User: The target is emperor penguin (Aptenodytes forsteri) myoglobin: GLNDQEWQQVLTMWGKVESDLAGHGHAVLMRLFKSHPETMDRFDKFRGLKTPDEMRGSEDMKKHGVTVLTLGQILKKKGHHEAELKPLSQTHATKHKVPVKYLEFISEAIMKVIAQKHASNFGADAQEAMKKALELFRNDMASKYKEFGFQG

The starting design is a 66-residue minibinder: PLRAVLQRLAAALGEPSFAQLKYYFDAMSDDPEERREAARYWRREAPRFSPEARRILEEFLRELEQ

The predicted pose of the binder on its target:
């Protein structure tokens, strides 16, 4: 788990993400699809986007980026996130069929986008704290997947 | 220039494979090593395409490699 200092570093950094949630979320999706294009098969509404410029101009991607980064509501619970995690895990397991591996890819993209946009404020301690918070989220999602019978 | 030819290439090739999508991204990267990887990939793939698509791909490679 994370201690209080680690949670403070996570939430301080997430405050910067929230100053432009649409911009950060869009960049996360762009990096996710650049690094792991196979993840696009879980995003039916992005079918037909053939090029990075089409993706960059997609209003649907900008809107979904905001939704992806509602993760911040879970982070603000500082690990006490059962109530917030349950409906999210249920939707991801039963509706979107998002495997745990893809959650790892999204976490990687989030780290890279934050590092790119906030390099001077995202030092080694903040990076480690954010990695721990994202790993906690993924582990708890994986546990919920097992409860729902989703192999993940 | 590069973006316009990329769009024409994508229209000629249709729905991209995951590798094609990755190397469209790499072609547009600010990182010169990623652009070089894209150039190597697309050059290697050229013989697989029709003469018409290959002509567009050759134009794409010229823009990518400047």
């Amino acid at each position: 788990g994370l201690n209080d200092q680690e949670w403070q570093q996570v939430l301080t950094m997430w405050g910067k993400v929230e100053s432009d949630l649409a911009g950060h979320g869009h960049a996360v999706l762009m990096r996710l699809f650049k690094s792991h294009p196979e993840t696009m098969d879980r995003f039916d509404k992005f079918r037909g986007l053939k090029t990075p410029d089409e993706m960059r101009g997609s209003e649907d991607m900008k809107k979904h980026g905001v939704t992806v980064l509602t993760l911040g509501q879970i982070l603000k619970k500082k690990g006490h996130h059962e109530a917030e995690l349950k409906p999210l895990s249920q939707t991801h397991a039963t509706k979107h069929k998002v495997p745990v591996k893809y959650l790892e890819f999204i976490s990687e993209a989030i780290m890279k986008v934050i590092a790119q946009k906030h390099a001077s404020n995202f030092g080694a301690d903040a990076q480690e704290a954010m990695k721990k918070a994202l790993e906690l989220f993924r582990n708890d999602m994986a546990s919920k997947y097992k409860e729902f019978g989703f192999q993940g | 220039p590069l973006r316009a030819v990329l769009q024409r290439l994508a229209a000629a090739l249709g729905e991209p494979s995951f590798a094609q999508l990755k190397y469209y991204f790499d072609a547009m990267s600010d990182d010169p090593e990623e652009r070089r990887e894209a150039a190597r990939y697309w050059r290697r793939e050229a013989p697989r395409f029709s003469p018409e698509a290959r002509r567009i791909l050759e134009e794409f490679l010229r823009e990518l490699e400047q």

Where does it sit?

Advisor: It covers a mostly helical patch of myoglobin between Met30 and Arg56. The binder's second helix lies against target Met30, Phe33, Pro37, Pro52 and Met55, while its first and third helices reach charged and polar residues nearby. Every structure and binding outcome here is computed rather than measured.

User: What does Glu34Gln do to the starting design?

Advisor: Binder Glu34, in the third helix, forms a salt bridge with target Lys34. This candidate is predicted to bind far worse and has no reliable pose. Glutamine is similar in size but neutral, which points to the lost charge as the cause.

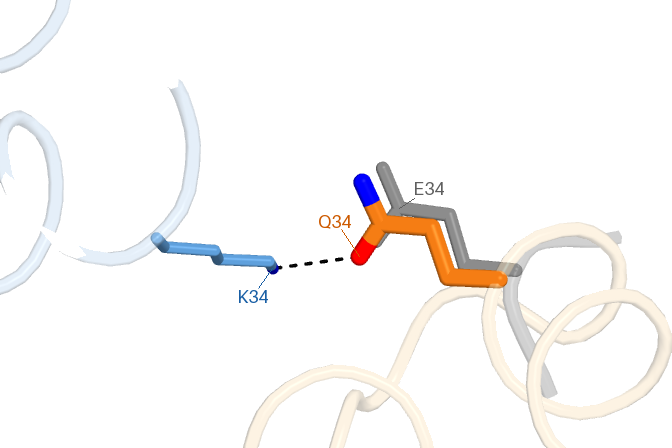
Glu34Gln beside target Lys34, with the old side chain gray, the new one orange and target residues blue. Only one of the repeated predictions is pictured each time, with dashes for its possible hydrogen bonds; the text follows the consensus of the predictions, so the two can differ.

User: How about Gln7Tyr, in the first helix?

Advisor: Gln7 rests against target Thr51 and Glu54 and hydrogen-bonds to both. The edit is computed to be unfavorable, and the binder's placement becomes uncertain. A rigid phenol ring probably cannot reproduce the hydrogen bonds of the slimmer amide.

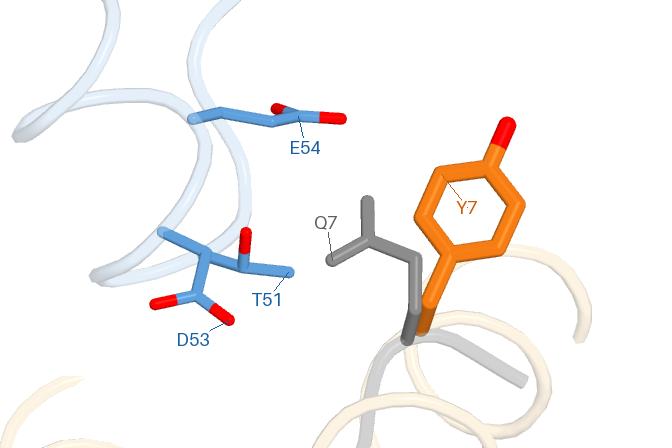
Gln7Tyr with target Thr51, Asp53 and Glu54.

User: And Pro47Asp?

Advisor: Binder Pro47, in the third helix, has no consistent contact with myoglobin. Predicted binding is essentially unchanged. Aspartate finds no steady partner either, which likely explains the indifference. The starting design remains the current lead.

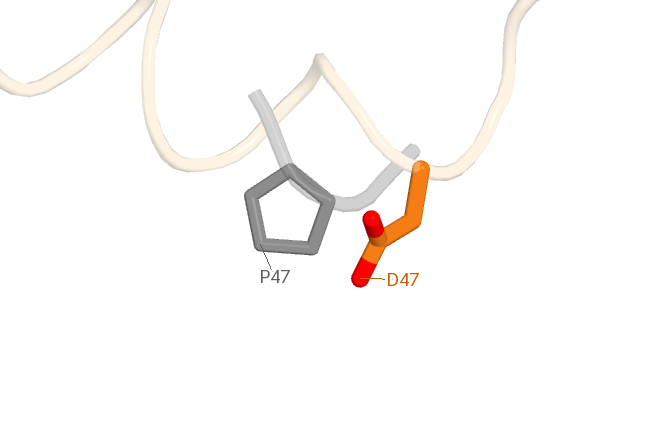
Pro47Asp, with no target residue near enough to draw.

User: What happens with Glu34Met?

Advisor: This replaces the glutamate paired with target Lys34, and is computed to be strongly unfavorable. No dependable pose emerges. Methionine is long and flexible, but presumably nonpolar contact cannot stand in for the charge pair.

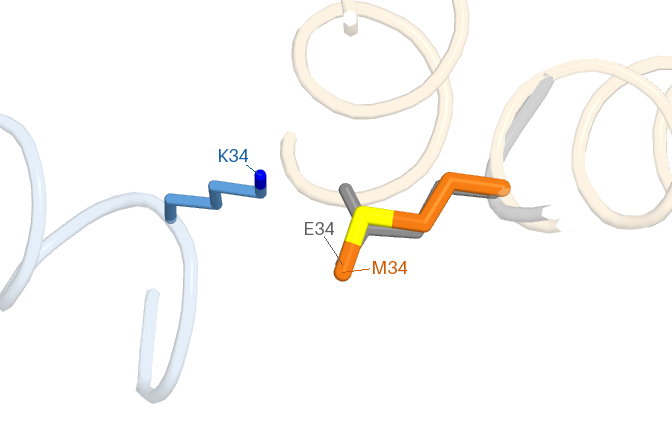
Glu34Met overlaid on the current lead's pose, beside target Lys34.

User: What about a larger residue there, Glu34Trp?

Advisor: The salt bridge to target Lys34 is again at stake. The candidate is predicted to bind much worse, with no settled position. Amide, thioether and aromatic replacements all fare poorly, suggesting that the negative charge is what matters.

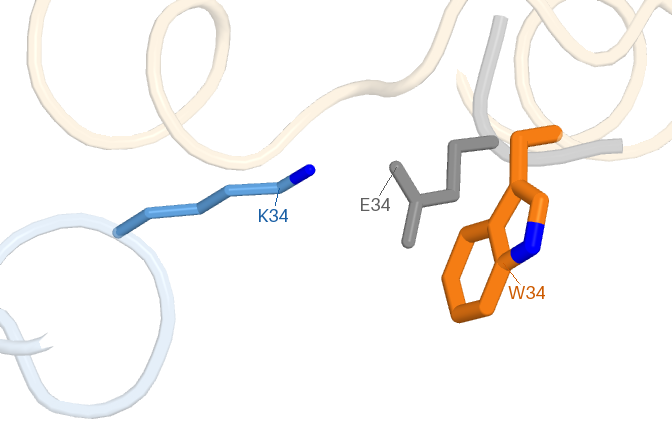
Glu34Trp laid onto the current lead's pose, near target Lys34.

User: How does Pro16Leu fare?

Advisor: Pro16 lies in the loop between the binder's first two helices, against target Lys50. Leucine is computed to be highly unfavorable, and its contacts cannot be assigned. Proline restricts the backbone, so it may hold the loop in a shape that suits the target.

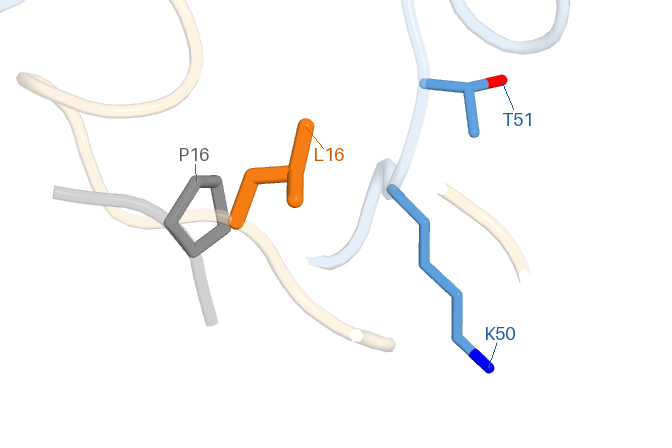
Pro16Leu with target Lys50 and Thr51.

User: What does Leu21Tyr do in the second helix?

Advisor: Leu21 nestles against target Pro37 and Met55. With tyrosine, the design is predicted to bind far worse and lacks a trustworthy pose. The ring may be too large for this spot, and burying its hydroxyl could add a cost.

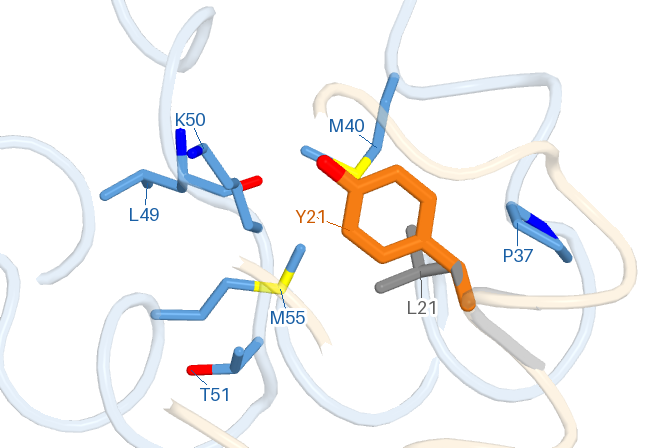
Leu21Tyr overlaid on the current lead's pose, with target Pro37, Met40 and Met55.

User: And the charge reversal Lys22Glu?

Advisor: Lys22, also in the second helix, only grazes target Pro37. The edit is computed to be very unfavorable, leaving the complex poorly defined. That faint contact doesn't explain the result, though losing the positive charge might matter.

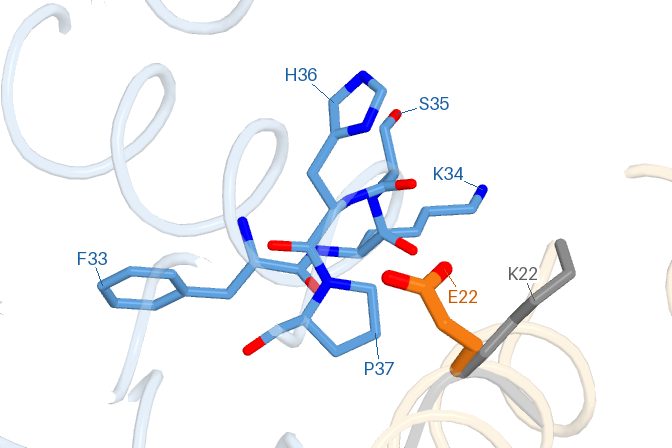
Lys22Glu placed on the current lead's pose, along target Phe33 to Pro37.

User: What if it is neutral, as in Lys22Leu?

Advisor: The same lysine, at the edge of target Pro37, becomes nonpolar. This candidate is also predicted to bind far worse, without a clear pose. Repulsion from a new acid cannot explain both results, so lysine may contribute through longer-range attraction or the binder's own structure.

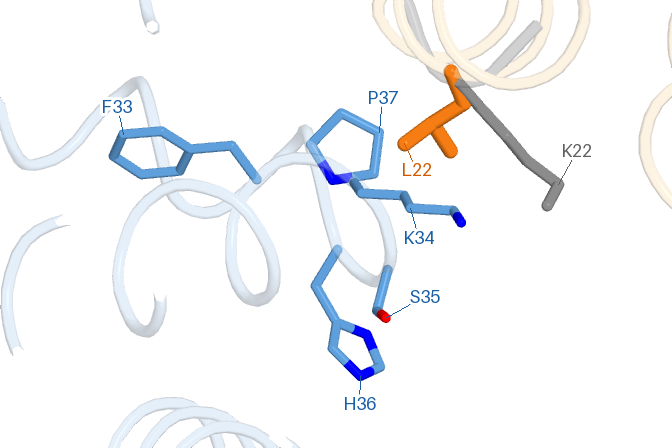
Lys22Leu placed on the current lead's pose, along target Phe33 to Pro37.

User: How does Phe25Trp compare?

Advisor: Phe25, in the second helix, sits among target Met30, Phe33, Lys34, Pro52 and Met55. The tryptophan version is predicted to bind worse, and its placement is uncertain. It stays aromatic, but the larger ring system probably fits this mostly nonpolar hollow less well.

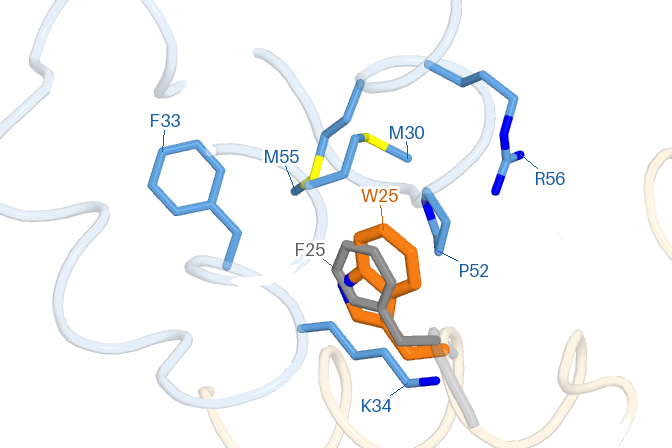
Phe25Trp among target Met30, Phe33, Lys34, Pro52 and Met55.

User: What about Phe18Asp?

Advisor: Phe18, near the start of the second helix, leans on target Pro37 and Glu38. Aspartate is computed to be strongly unfavorable, with no reliable arrangement of the chains. It likely gives up nonpolar contact with the proline while bringing a negative charge near the glutamate.

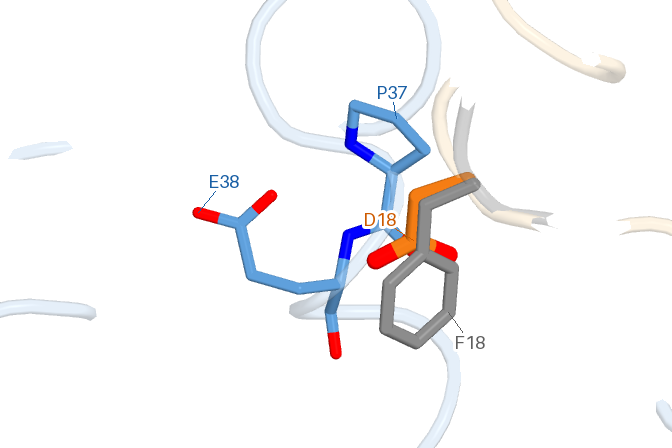
Phe18Asp overlaid on the current lead's pose, with target Pro37 and Glu38.

User: And Leu21Phe?

Advisor: A plain aromatic ring replaces the leucine touching target Pro37 and Met55. The candidate is predicted to bind much worse, and its pose is unresolved. Since phenylalanine lacks tyrosine's hydroxyl, ring size or shape looks like their shared problem.

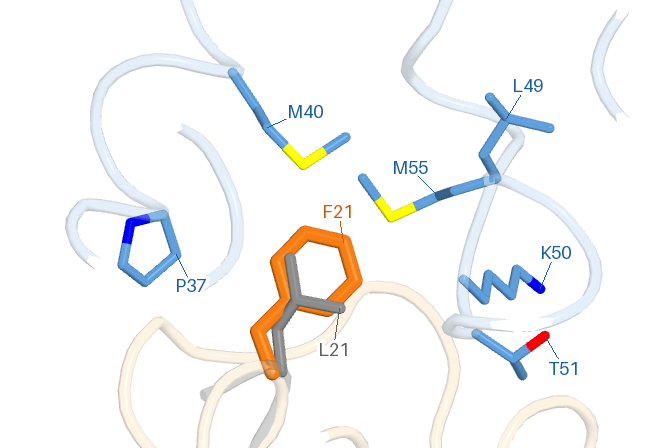
Leu21Phe with target Pro37, Met40, Leu49 and Met55.

User: What does Leu21Ile give?

Advisor: The side chain against target Pro37 and Met55 keeps its size but branches closer to the backbone. This candidate is predicted to bind better and becomes the current lead. Ile21 still touches target Pro37 and meets Met40 in place of Met55. Its shape apparently suits this nonpolar space without the bulk of a ring.

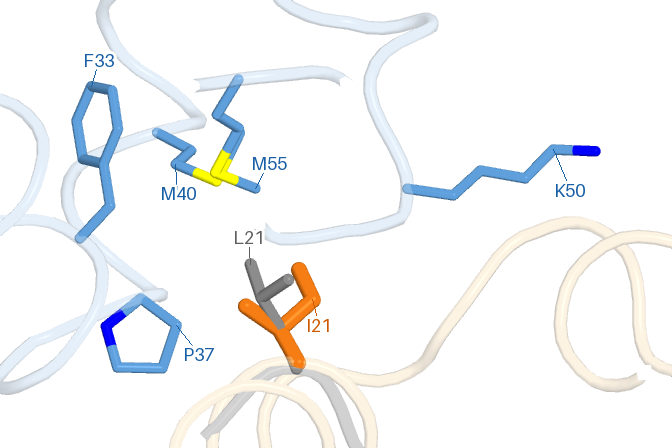
Leu21Ile with target Phe33, Pro37, Met40 and Met55.

User: With Ile21 carried forward, what does Tyr24Ile do?

Advisor: Tyr24, in the second helix, lies against target Pro52. The edit is computed to be highly unfavorable, and no convincing pose remains. Aromatic faces often stack well on proline, and a short, branched side chain probably cannot supply that surface.

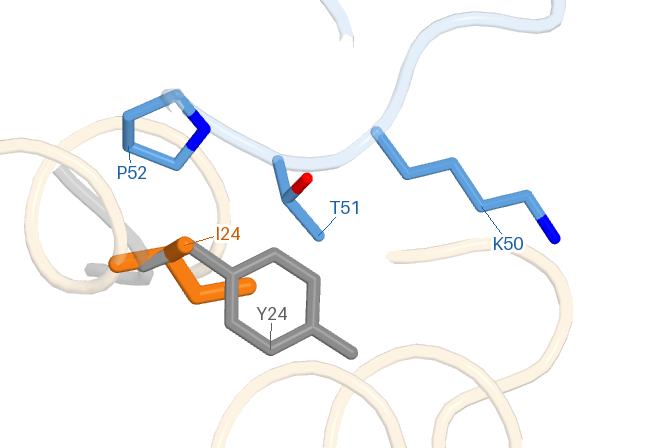
Tyr24Ile with target Lys50, Thr51 and Pro52.

User: How about Pro16Tyr?

Advisor: This removes the loop proline resting on target Lys50. The design is predicted to bind far worse than the current lead, with its position in doubt. Neither leucine nor tyrosine substitutes, consistent with a need for proline's compactness or backbone constraint.

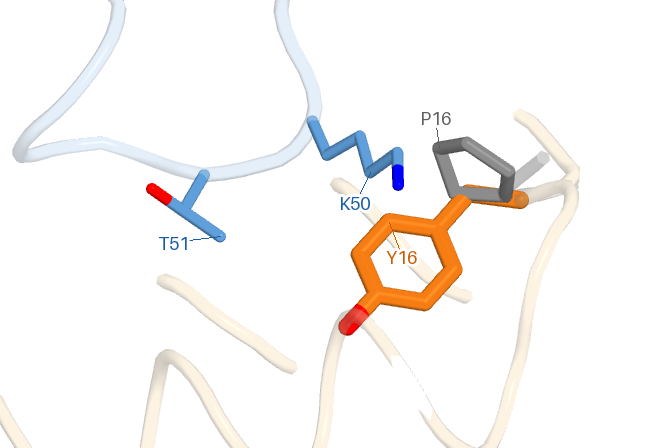
Pro16Tyr laid onto the current lead's pose, with target Lys50 and Thr51.

User: And Phe18Pro?

Advisor: In the current lead, Phe18 touches target Pro37, Glu38 and Asp41. The candidate is predicted to bind far better and takes over as the current lead. Pro18 keeps the contacts with target Pro37 and Glu38 but no longer reaches Asp41. Proline is often comfortable in a helix's first turn, so it may steady the backbone while offering a small nonpolar surface without aspartate's charge.

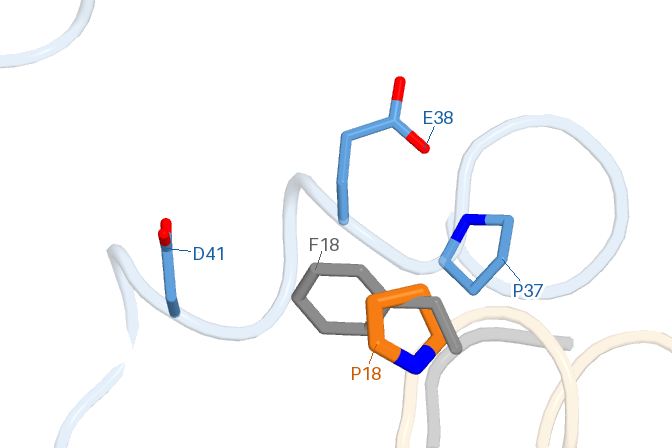
Phe18Pro with target Pro37, Glu38 and Asp41.

User: Keeping Pro18 and Ile21, what happens with Phe25Gln?

Advisor: Phe25 is still surrounded by target Met30, Phe33, Lys34, Pro52 and Met55. Glutamine is computed to be very unfavorable and yields no dependable pose. A polar amide is likely a poor match for so much hydrophobic surface.

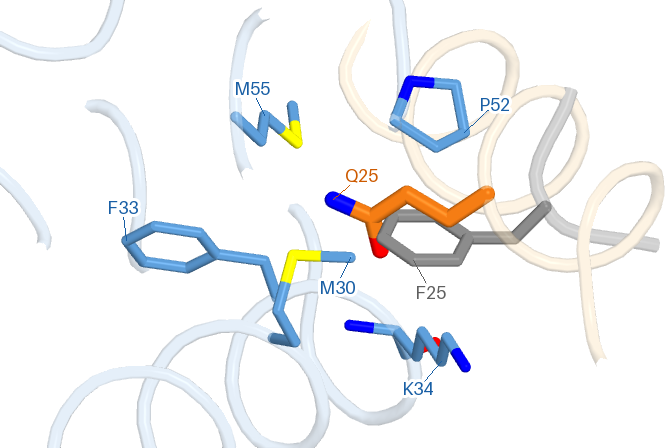
Phe25Gln among target Met30, Phe33, Lys34, Pro52 and Met55.

User: What about Phe25Met?

Advisor: A flexible nonpolar chain replaces the ring in that same hollow. This candidate is predicted to bind far worse. Met25 reaches target Met30, Lys34, Pro52 and Met55 but misses Phe33. Elsewhere, binder Gln7 loses its hydrogen bond to target Thr51, and binder Ala10 its contact with target Lys50. Hydrophobicity alone seems insufficient, and the phenyl ring's fit may help seat the first helix too.

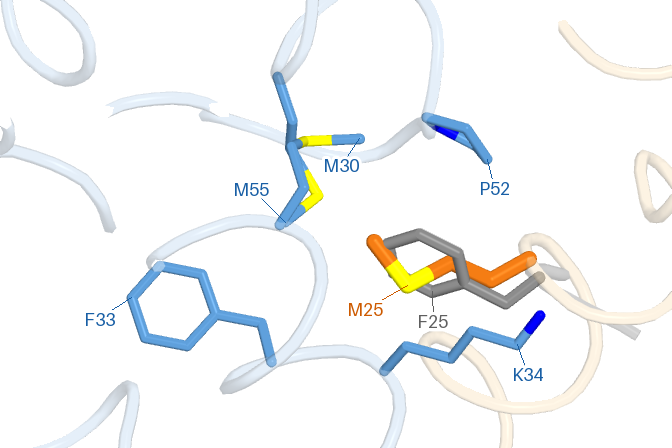
Phe25Met among target Met30, Phe33, Lys34, Pro52 and Met55.

User: How does Tyr24Phe fare?

Advisor: It removes the hydroxyl from the ring lying on target Pro52. The edit is computed to be unfavorable. Phe24 keeps that contact, and binder Arg3 gains packing against target Asp53, so the contacts don't explain the decline. The milder penalty than with isoleucine suggests that both ring and hydroxyl contribute.

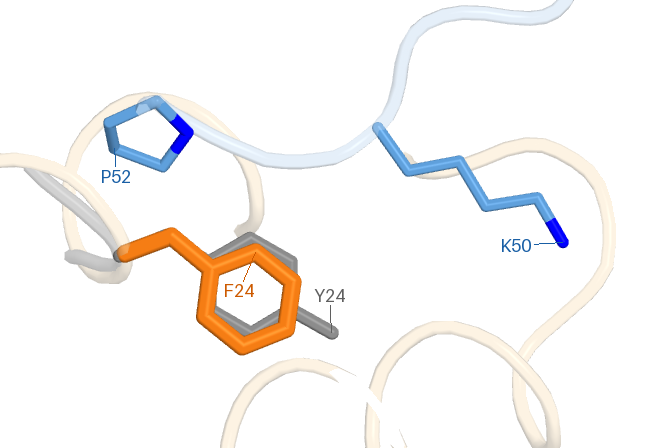
Tyr24Phe with target Lys50 and Pro52.

User: Which candidate ranks highest overall?

Advisor: The one carrying Leu21Ile and Phe18Pro, which is predicted to bind far better than the start: PLRAVLQRLAAALGEPSPAQIKYYFDAMSDDPEERREAARYWRREAPRFSPEARRILEEFLRELEQ

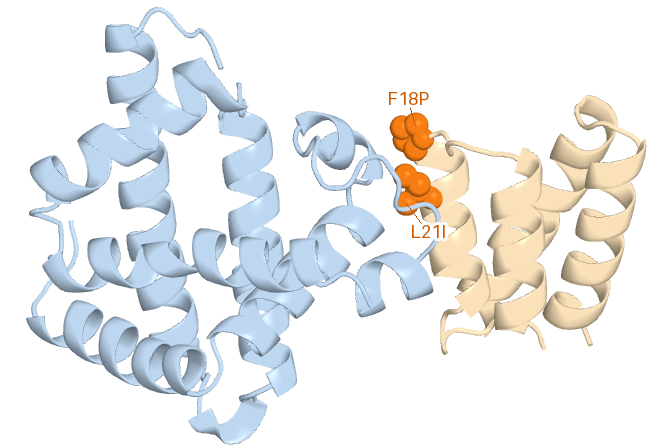
The final complex, with myoglobin pale blue, the binder pale orange and the side chains from Phe18Pro and Leu21Ile as orange spheres.

User: What does this target want from a binder?

Advisor: The predictions favor a closely fitted nonpolar face on the binder's second helix. Phenylalanine at 25 fills the hollow around target Met30, Phe33 and Met55, and isoleucine at 21 meets target Pro37 and Met40. Proline at 18 sits on target Pro37 and Glu38, while binder Tyr24 and Met28 cover target Pro52.

Around that face, they favor glutamate at 34 for target Lys34, glutamine at 7 for hydrogen bonds to target Thr51 and Glu54, and proline at 16 against target Lys50. Lysine is preferred at 22, for unclear reasons. The confidently modelled final complex also has salt bridges from binder Arg3 to target Asp53 and from binder Glu15 to target Arg47, though no edit tests them.

The computed outcomes argue against aromatic rings at binder position 21, an acid at 18, a neutral residue at 34, and larger, flexible or polar replacements at 25. Even dropping the hydroxyl at 24 has a predicted cost, so similar chemistry is no guarantee of a similar fit.